# Varying a nanobody against a response regulator receiver domain

Our starting design was a nanobody modelled with all three binding loops, CDR1 to CDR3, resting on a response regulator receiver domain-containing protein from Sphaerotilaceae. Every structure and binding effect I describe was computed, and none was measured.

The target: MKVALIEDNALLRRLMVTRLQAEASITVVGQACSENAALSTIALCAPDVVLVDLGIDGGSGLGVIERLRAARFRGRILVLSAQDRAAYEPRVLSCGADGFYDKASDFDRLVDELGTLANSAWMAE

The starting binder: QLQLVESGGGLVQPGGSLRLSCEASGFTFSLYNMYWYRQAPGKQRELVAFISNYGNTRYADSVKGRFTISRDNAKNTVYLQMNSLRPEDTAIYYCVTDLYTRRGFQLYWGKGTPVTVSS

In silico complex, binder last:
């Protein structure tokens, strides 16, 4: 499963990549820290899943979601955020995201779910 | 064998109600997002409702406030409760998931259940 990570905090991004790649079925194929870099990276790397942080300059992550769907990205867009779920979850879903995950409490569960999906695909084919 | 089996469609008068069901098998249902799409005669397929694997929902503006999507992971079933039905709701309704394959995520479609809203 090819994953791209959009996160502007360099240390956190490195830790997340390390955790994602501990799953043998997951490969991080792209990383970006800004909205424009994200669009270019995703177009080049063609990931199955994009993980988007909303904590970039008050909604840069929402812009990434909208622009990816406008560019007809067909993979999963999953939001990983420290922002208030009640304030942002309805909005990210309406922009075309497939899910909202809390960065502090949901990241390990998110990685486990992606690993399960990736392993199930080999059995389905 | 992956299957999505819709039921509950039929003929109903304007202002009436129907409940569609979709029973899923052959995959870990609790990890998958579920969708209802519809296709009216001569039109393209359109998204009606979405429910995430953890229960978050989204609706097309045309059905908001009238339709309710829900899921029961213990029964591997997704539902669409359709209230205050209108003639423009006449369509084939499809249960859909975004199945992960070696080619990436691809939409997997049920057979569809027809809904006709007419006096």
């Amino acid at each position: 499963m090819k994953v791209a990570l959009i996160e502007d905090n360099a240390l956190l991004r490195r830790l997340m990549v390390t955790r994602l790649q501990a799953e043998a079925s997951i490969t991080v194929v792209g990383q970006a820290c800004s909205e424009n870099a994200a669009l270019s990276t995703i177009a080049l790397c063609a990931p199955d899943v994009v993980l988007v942080d909303l904590g970039i300059d008050g909604g840069s992550g929402l812009g990434v979601i909208e622009r990816l769907r406008a560019a007809r990205f067909r993979g999963r867009i999953l939001v990983l955020s420290a922002q208030d779920r009640a304030a942002y979850e309805p909005r990210v879903l309406s922009c075309g995201a497939d899910g909202f995950y809390d960065k502090a409490s949901d990241f390990d569960r998110l990685v486990d779910e992606l690993g399960t999906l990736a392993n199930s695909a080999w059995m389905a084919e | 064998q992956l299957q999505l089996v819709e039921s509950g469609g039929g003929l109903v008068q304007p202002g009436g109600s129907l409940r569609l069901s979709c029973e899923a098998s052959g995959f870990t249902f609790s990890l998958y997002n579920m969708y209802w799409y519809r296709q009216a005669p001569g039109k393209q397929r359109e998204l009606v409702a979405f429910i995430s694997n953890y229960g978050n929902t989204r609706y097309a503006d045309s059905v908001k406030g009238r339709f309710t999507i829900s899921r029961d992971n213990a029964k591997n079933t997704v539902y669409l409760q359709m209230n205050s039905l209108r003639p423009e709701d006449t369509a084939i309704y499809y249960c859909v998931t975004d199945l992960y394959t070696r080619r990436g995520f691809q939409l997997y479609w049920g057979k569809g259940t027809p809904v006709t809203v007419s006096s």

Numbering runs sequentially along each chain, without an antibody scheme. CDR1 lay against the target helix bearing Glu113 and Leu117, CDR2 reached the target's Glu89, Leu93 and Tyr101, and CDR3 covered its Asp48 and Arg76. Each trial was compared with the best design so far, which I will call the template.

## F105D

We begin in CDR3, where F105D replaced a phenylalanine lying against the target's Asp48 and Arg76. In this variant, predicted recognition of the target was far poorer. No reliable pose emerged, but losing a broad ring and bringing a negative charge near Asp48 could both have hurt.

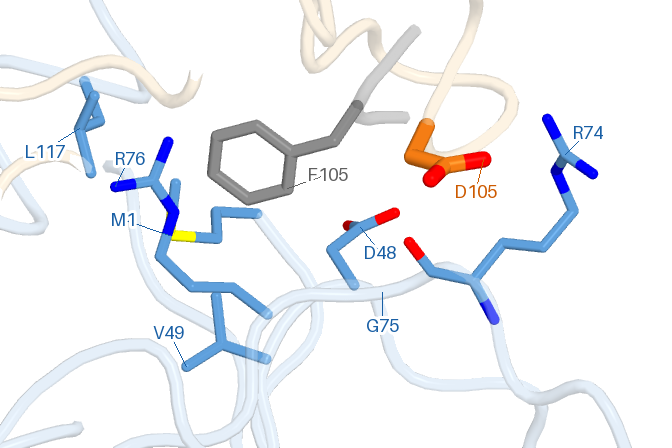
F105D, with the old side chain gray, the new one orange, and target residues, including Asp48 and Arg76, blue. Each close-up shows one of several predicted models, with close polar atoms joined by dashes; some don't hold up in repeat predictions, and the text doesn't count them.

## Y32F

Y32F removed the hydroxyl from a CDR1 tyrosine that touched the target's Leu117. Assessed against the target, the variant showed a loss in predicted affinity. It could not be placed with confidence, so contacts offered no explanation.

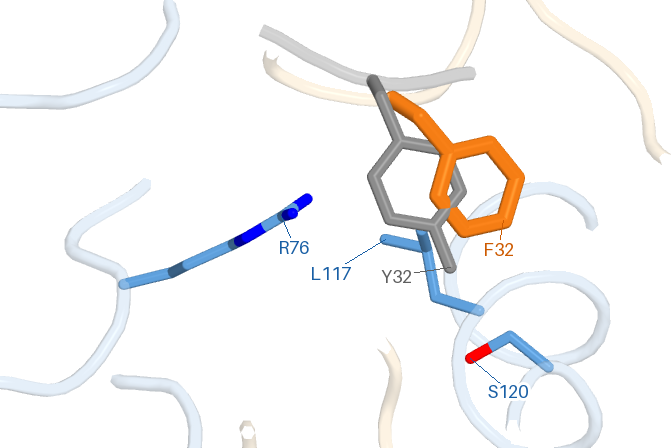
Y32F beside the target's Arg76, Leu117 and Ser120.

## N56S

In CDR2, N56S shortened an asparagine that hydrogen-bonded to the target's Glu89 and touched Leu93. The prediction placed it above the template, and it was carried forward. Serine kept only the Leu93 contact, so perhaps a smaller side chain simply fitted more comfortably.

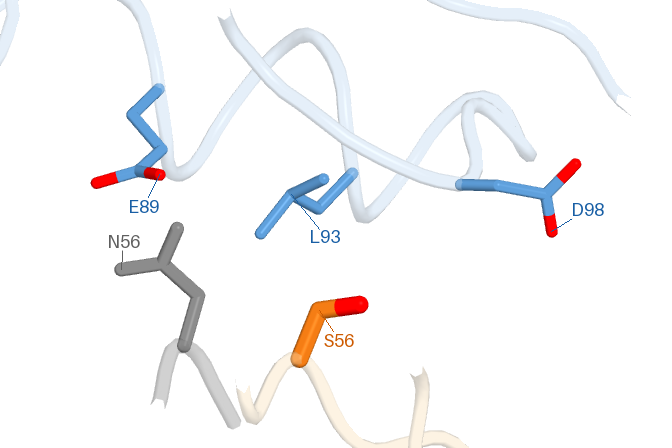
N56S near the target's Glu89 and Leu93.

## Y32V

Y32V exchanged the CDR1 ring resting on the target's Leu117 for a small, branched side chain. Modelled recognition was essentially intact, and the template stayed. Valine found no steady partner, but binder Asn33 gained a hydrogen bond to the backbone of target Asp98, and binder Phe50 met target Leu93, possibly compensating.

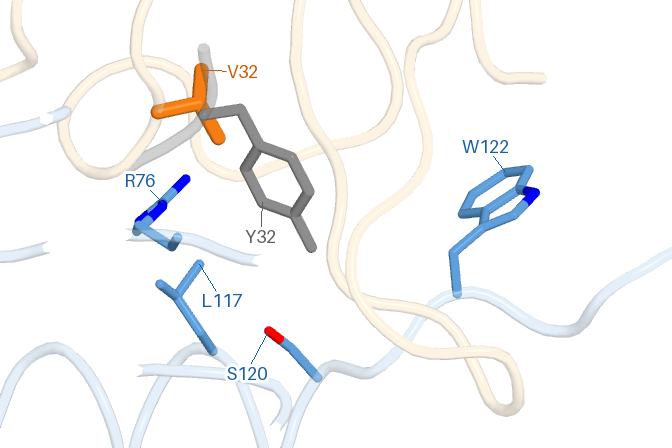
Y32V with the target's Leu117 and Trp122.

## Y54W

Y54W enlarged a CDR2 tyrosine that touched the target's Gly99 and hydrogen-bonded to its Tyr101 and Glu113. The result was little change in computed affinity, so tyrosine stayed. Tryptophan kept the Tyr101 bond and reached the target's Arg85, Asp106 and Arg109, apparently an even trade.

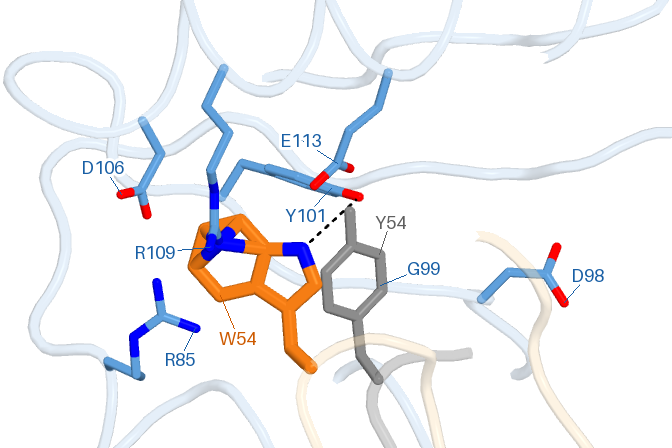
Y54W among the target's Arg85, Tyr101, Asp106 and Arg109.

## N33D

N33D put a charge on a CDR1 residue that only grazed the target's Arg76 and Asp98. Modelling ranked it below the template. The new carboxylate sat near target Asp98, suggesting repulsion. Binder Tyr54 also lost its packing against target Tyr101, and the binder's own Asp98 lost its salt bridge to target Arg76.

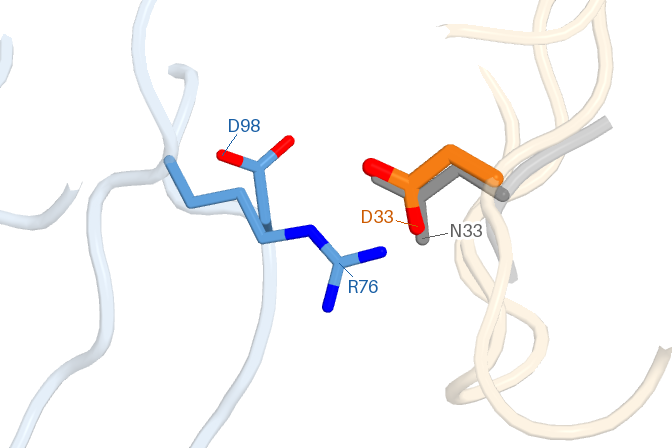
N33D beside the target's Arg76 and Asp98.

## L99F

In CDR3, L99F replaced a leucine nestled against the target's Trp122. Recognition was predicted to be poorer. Phenylalanine touched target Ala124 instead, and although binder Arg102 reached Trp122, the binder's Leu2, Tyr100 and Thr101 lost contacts with it, including a backbone hydrogen bond. The bulkier ring probably disturbed that arrangement.

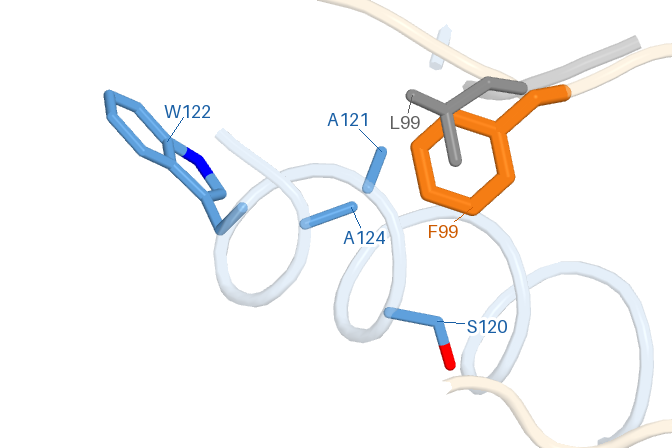
L99F near the target's Trp122 and Ala124.

## Y54V

Y54V removed the CDR2 tyrosine that met the target's Gly99, Tyr101 and Glu113. Expected affinity was about unchanged, and the template was retained. Valine touched only Tyr101, which suggests that the tyrosine's hydrogen bonds were dispensable in this setting.

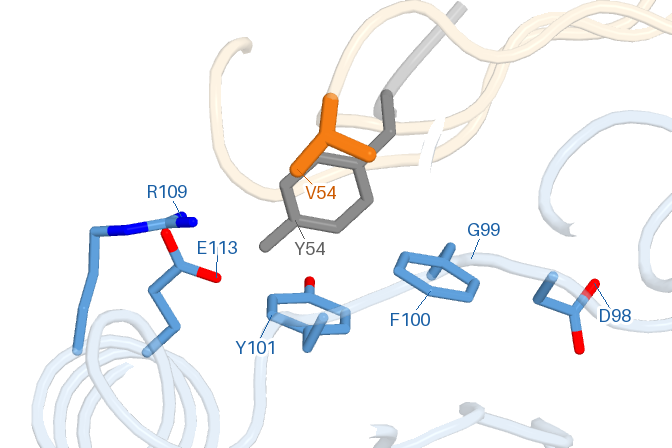
Y54V with the target's Gly99, Tyr101 and Glu113.

## Y32F and L99F

This trial combined Y32F in CDR1 with L99F in CDR3, replacing residues that touched the target's Leu117 and Trp122, respectively. The calculation put the pair below the template. There was no trustworthy pose to inspect, but each replacement had also fared worse alone.

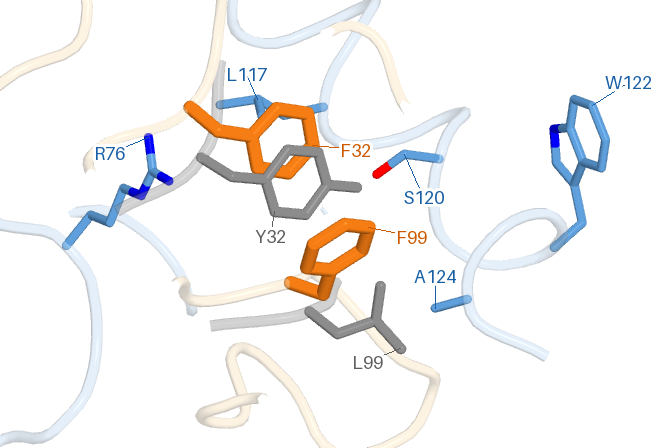
Y32F and L99F with the target's Leu117 and Trp122.

## R58N

R58N replaced a CDR2 arginine that lay against the target's Gly96 and hydrogen-bonded to its backbone. Predicted recognition was better, and this became the template.

Asparagine touched the target's Leu93 and hydrogen-bonded to Ser94. Binder Asn33 bonded to the backbone of target Asp98 and binder Phe50 reached Leu93, while binder Asp98 lost its salt bridge to target Arg76. The shorter, neutral residue may have let CDR2 settle against the helix.

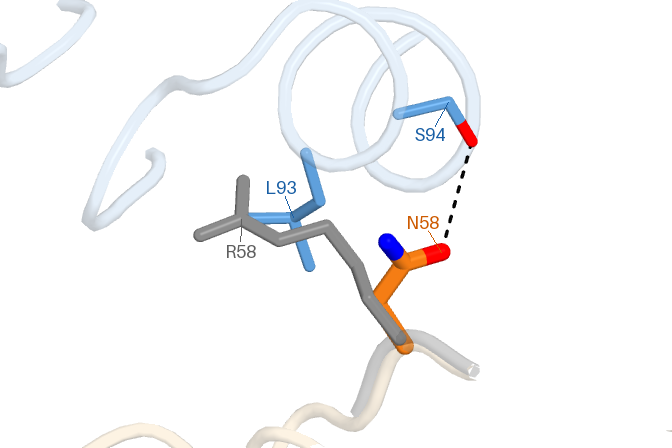
R58N near the target's Leu93 and Ser94, with the old binder laid onto the new pose.

## D98N

D98N neutralized the binder's CDR3 aspartate, which by now only brushed the target's Arg76. The variant showed a large gain in predicted affinity and was carried forward.

Asparagine hydrogen-bonded to the backbone of target Arg74. The backbone of binder Leu31 bonded to Arg76, and binder Phe105 gained contacts with the target's Gly75 and Leu117. An amide can donate a hydrogen bond where a carboxylate cannot, and is easier to bury, which may explain the gain.

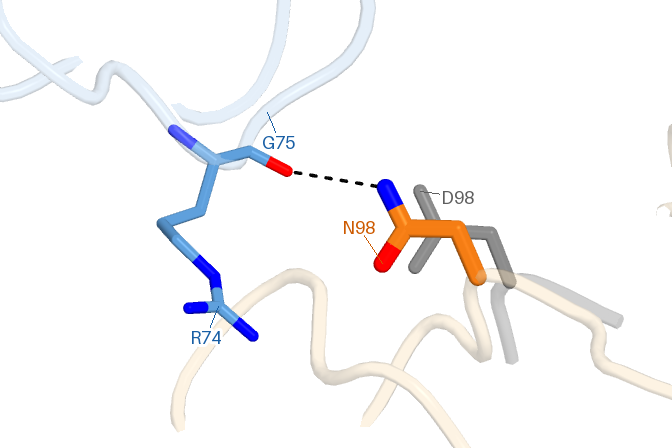
D98N beside the target's Arg74 and Gly75.

## G104D

G104D gave a side chain to a CDR3 glycine in faint contact with the target's Asp48. The prediction placed it far below the template. The two aspartates sat close together, making repulsion a likely cause, though losing glycine's flexibility may also have mattered.

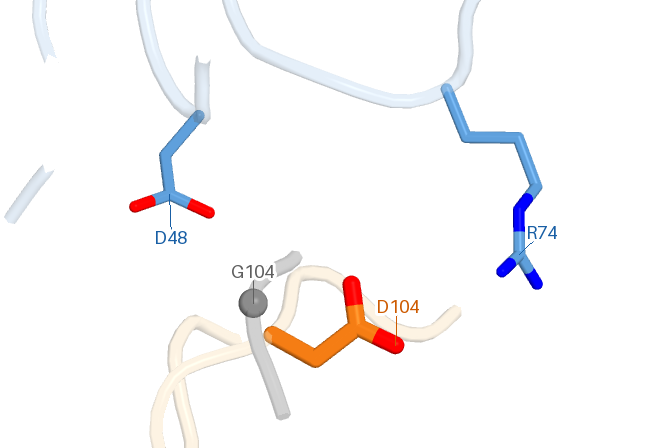
G104D with the target's Asp48 and Arg74.

## S56R

Back in CDR2, S56R replaced a serine that now hydrogen-bonded to the target's Glu89. Modelled recognition was poorer. Arginine formed a salt bridge with Glu89, but binder Tyr54 lost its packing on that same residue. The charge pairing apparently did not repay the cost of accommodating a long side chain.

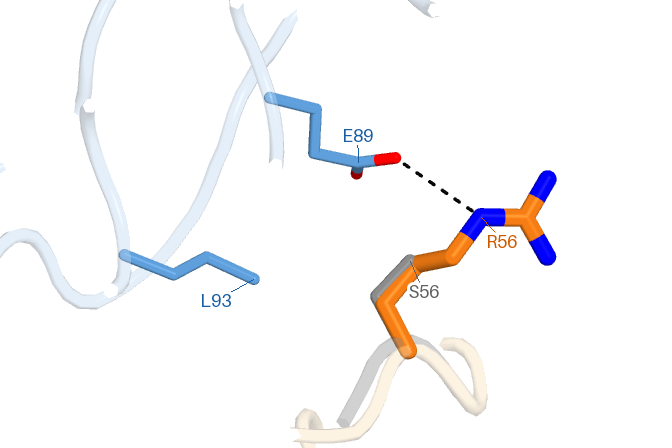
S56R near the target's Glu89 and Leu93.

## S56K

S56K put lysine in place of the same serine, the partner of target Glu89. This brought a loss in computed affinity. Lysine lay against Glu89 without the hydrogen bond, consistent with a position where small size matters more than complementary charge.

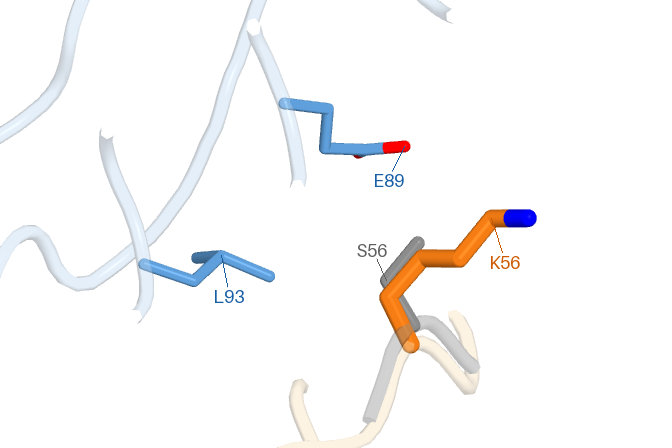
S56K near the target's Glu89 and Leu93.

## Y100F

Y100F altered a CDR3 tyrosine that hydrogen-bonded to the target's Asp48 and touched its Met1, Leu117, Ala118 and Ala121. Modelling placed it about level with the template, which stayed. Phenylalanine still touched Met1, Asp48 and Ala118, so the ring probably mattered more than the hydroxyl.

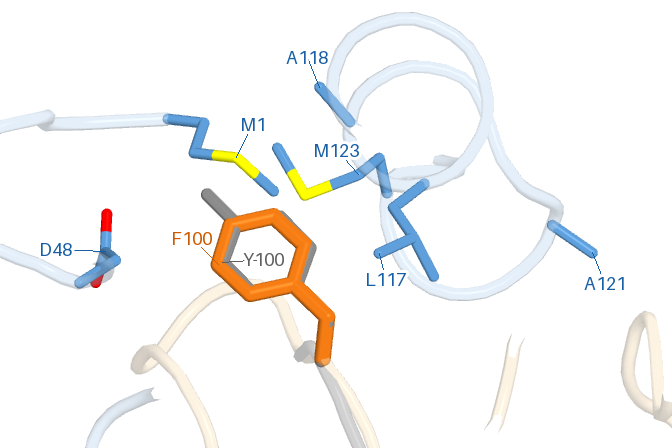
Y100F among the target's Met1, Asp48 and Ala118.

## Y54R

Y54R replaced the CDR2 tyrosine, which now rested on the target's Gly99 and Tyr101 and hydrogen-bonded to its Glu89 and Phe100 backbone. Predicted recognition was poorer. Arginine lay against target Arg109 instead. Since tryptophan and valine had been tolerated in an earlier template, like-charge repulsion seems a likelier cause than the missing tyrosine.

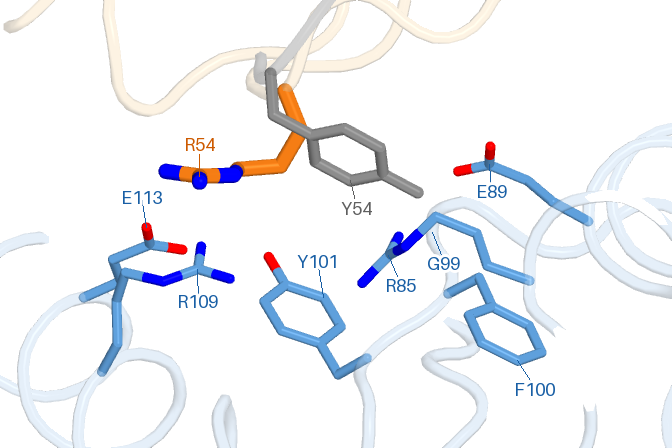
Y54R with the target's Glu89, Tyr101 and Arg109.

## F50M and S52T

F50M and S52T came together in CDR2, where Phe50 had touched the target's Leu93 and Asp98, and Ser52 had scarcely reached that aspartate. The variant showed a gain in predicted affinity, and both replacements were kept. Methionine and threonine each lay against Leu93. A flexible chain and an added methyl group may have fitted that leucine better, but neither was tested alone.

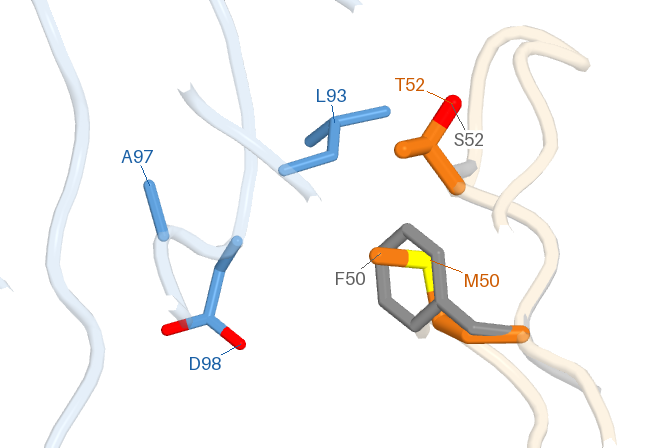
F50M and S52T with the target's Leu93, Ala97 and Asp98.

## The design with F50M, S52T, N56S, R58N and D98N

That last variant was the best overall, predicted to be far better than the start and with a confidently modelled interface.

Its sequence: QLQLVESGGGLVQPGGSLRLSCEASGFTFSLYNMYWYRQAPGKQRELVAMITNYGSTNYADSVKGRFTISRDNAKNTVYLQMNSLRPEDTAIYYCVTNLYTRRGFQLYWGKGTPVTVSS

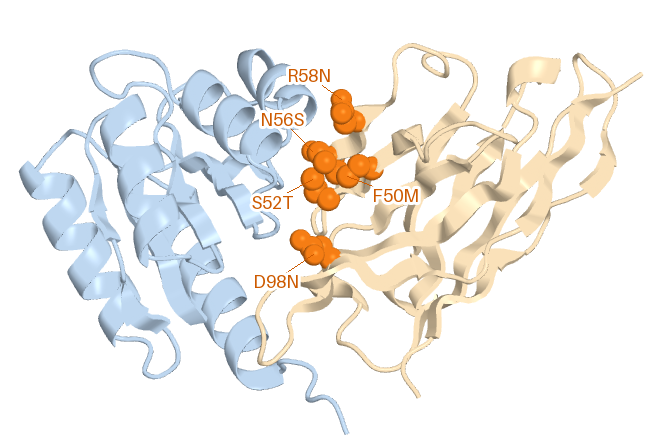
The final complex, with the target pale blue, the binder pale orange, and side chains that differ from the start as orange spheres.

So what does this target want from a binder? In CDR3, the predictions favor a neutral amide at 98 for the target's Arg74 backbone, leucine at 99 against its Trp122, and aromatic rings at 100 and 105 around its Asp48, with glycine at 104.

In CDR2, they favor Met50 and Thr52 as a pair, together with Asn58, around the target's Leu93, and a small serine at 56 beside its Glu89. Binder position 54 accepted uncharged residues of quite different sizes. In CDR1, Leu31 and Tyr32 covered the target's Leu117, although valine was tolerated at 32, and neutral Asn33 bonded to the target backbone.

The predictions argue against acidic residues at binder positions 33, 98, 104 and 105, arginine at 54, long basic side chains at 56, and phenylalanine at 32 or 99. Placing like charges together consistently fared worse, yet a new salt bridge was no guarantee of improvement: every replacement carried forward put in an uncharged side chain.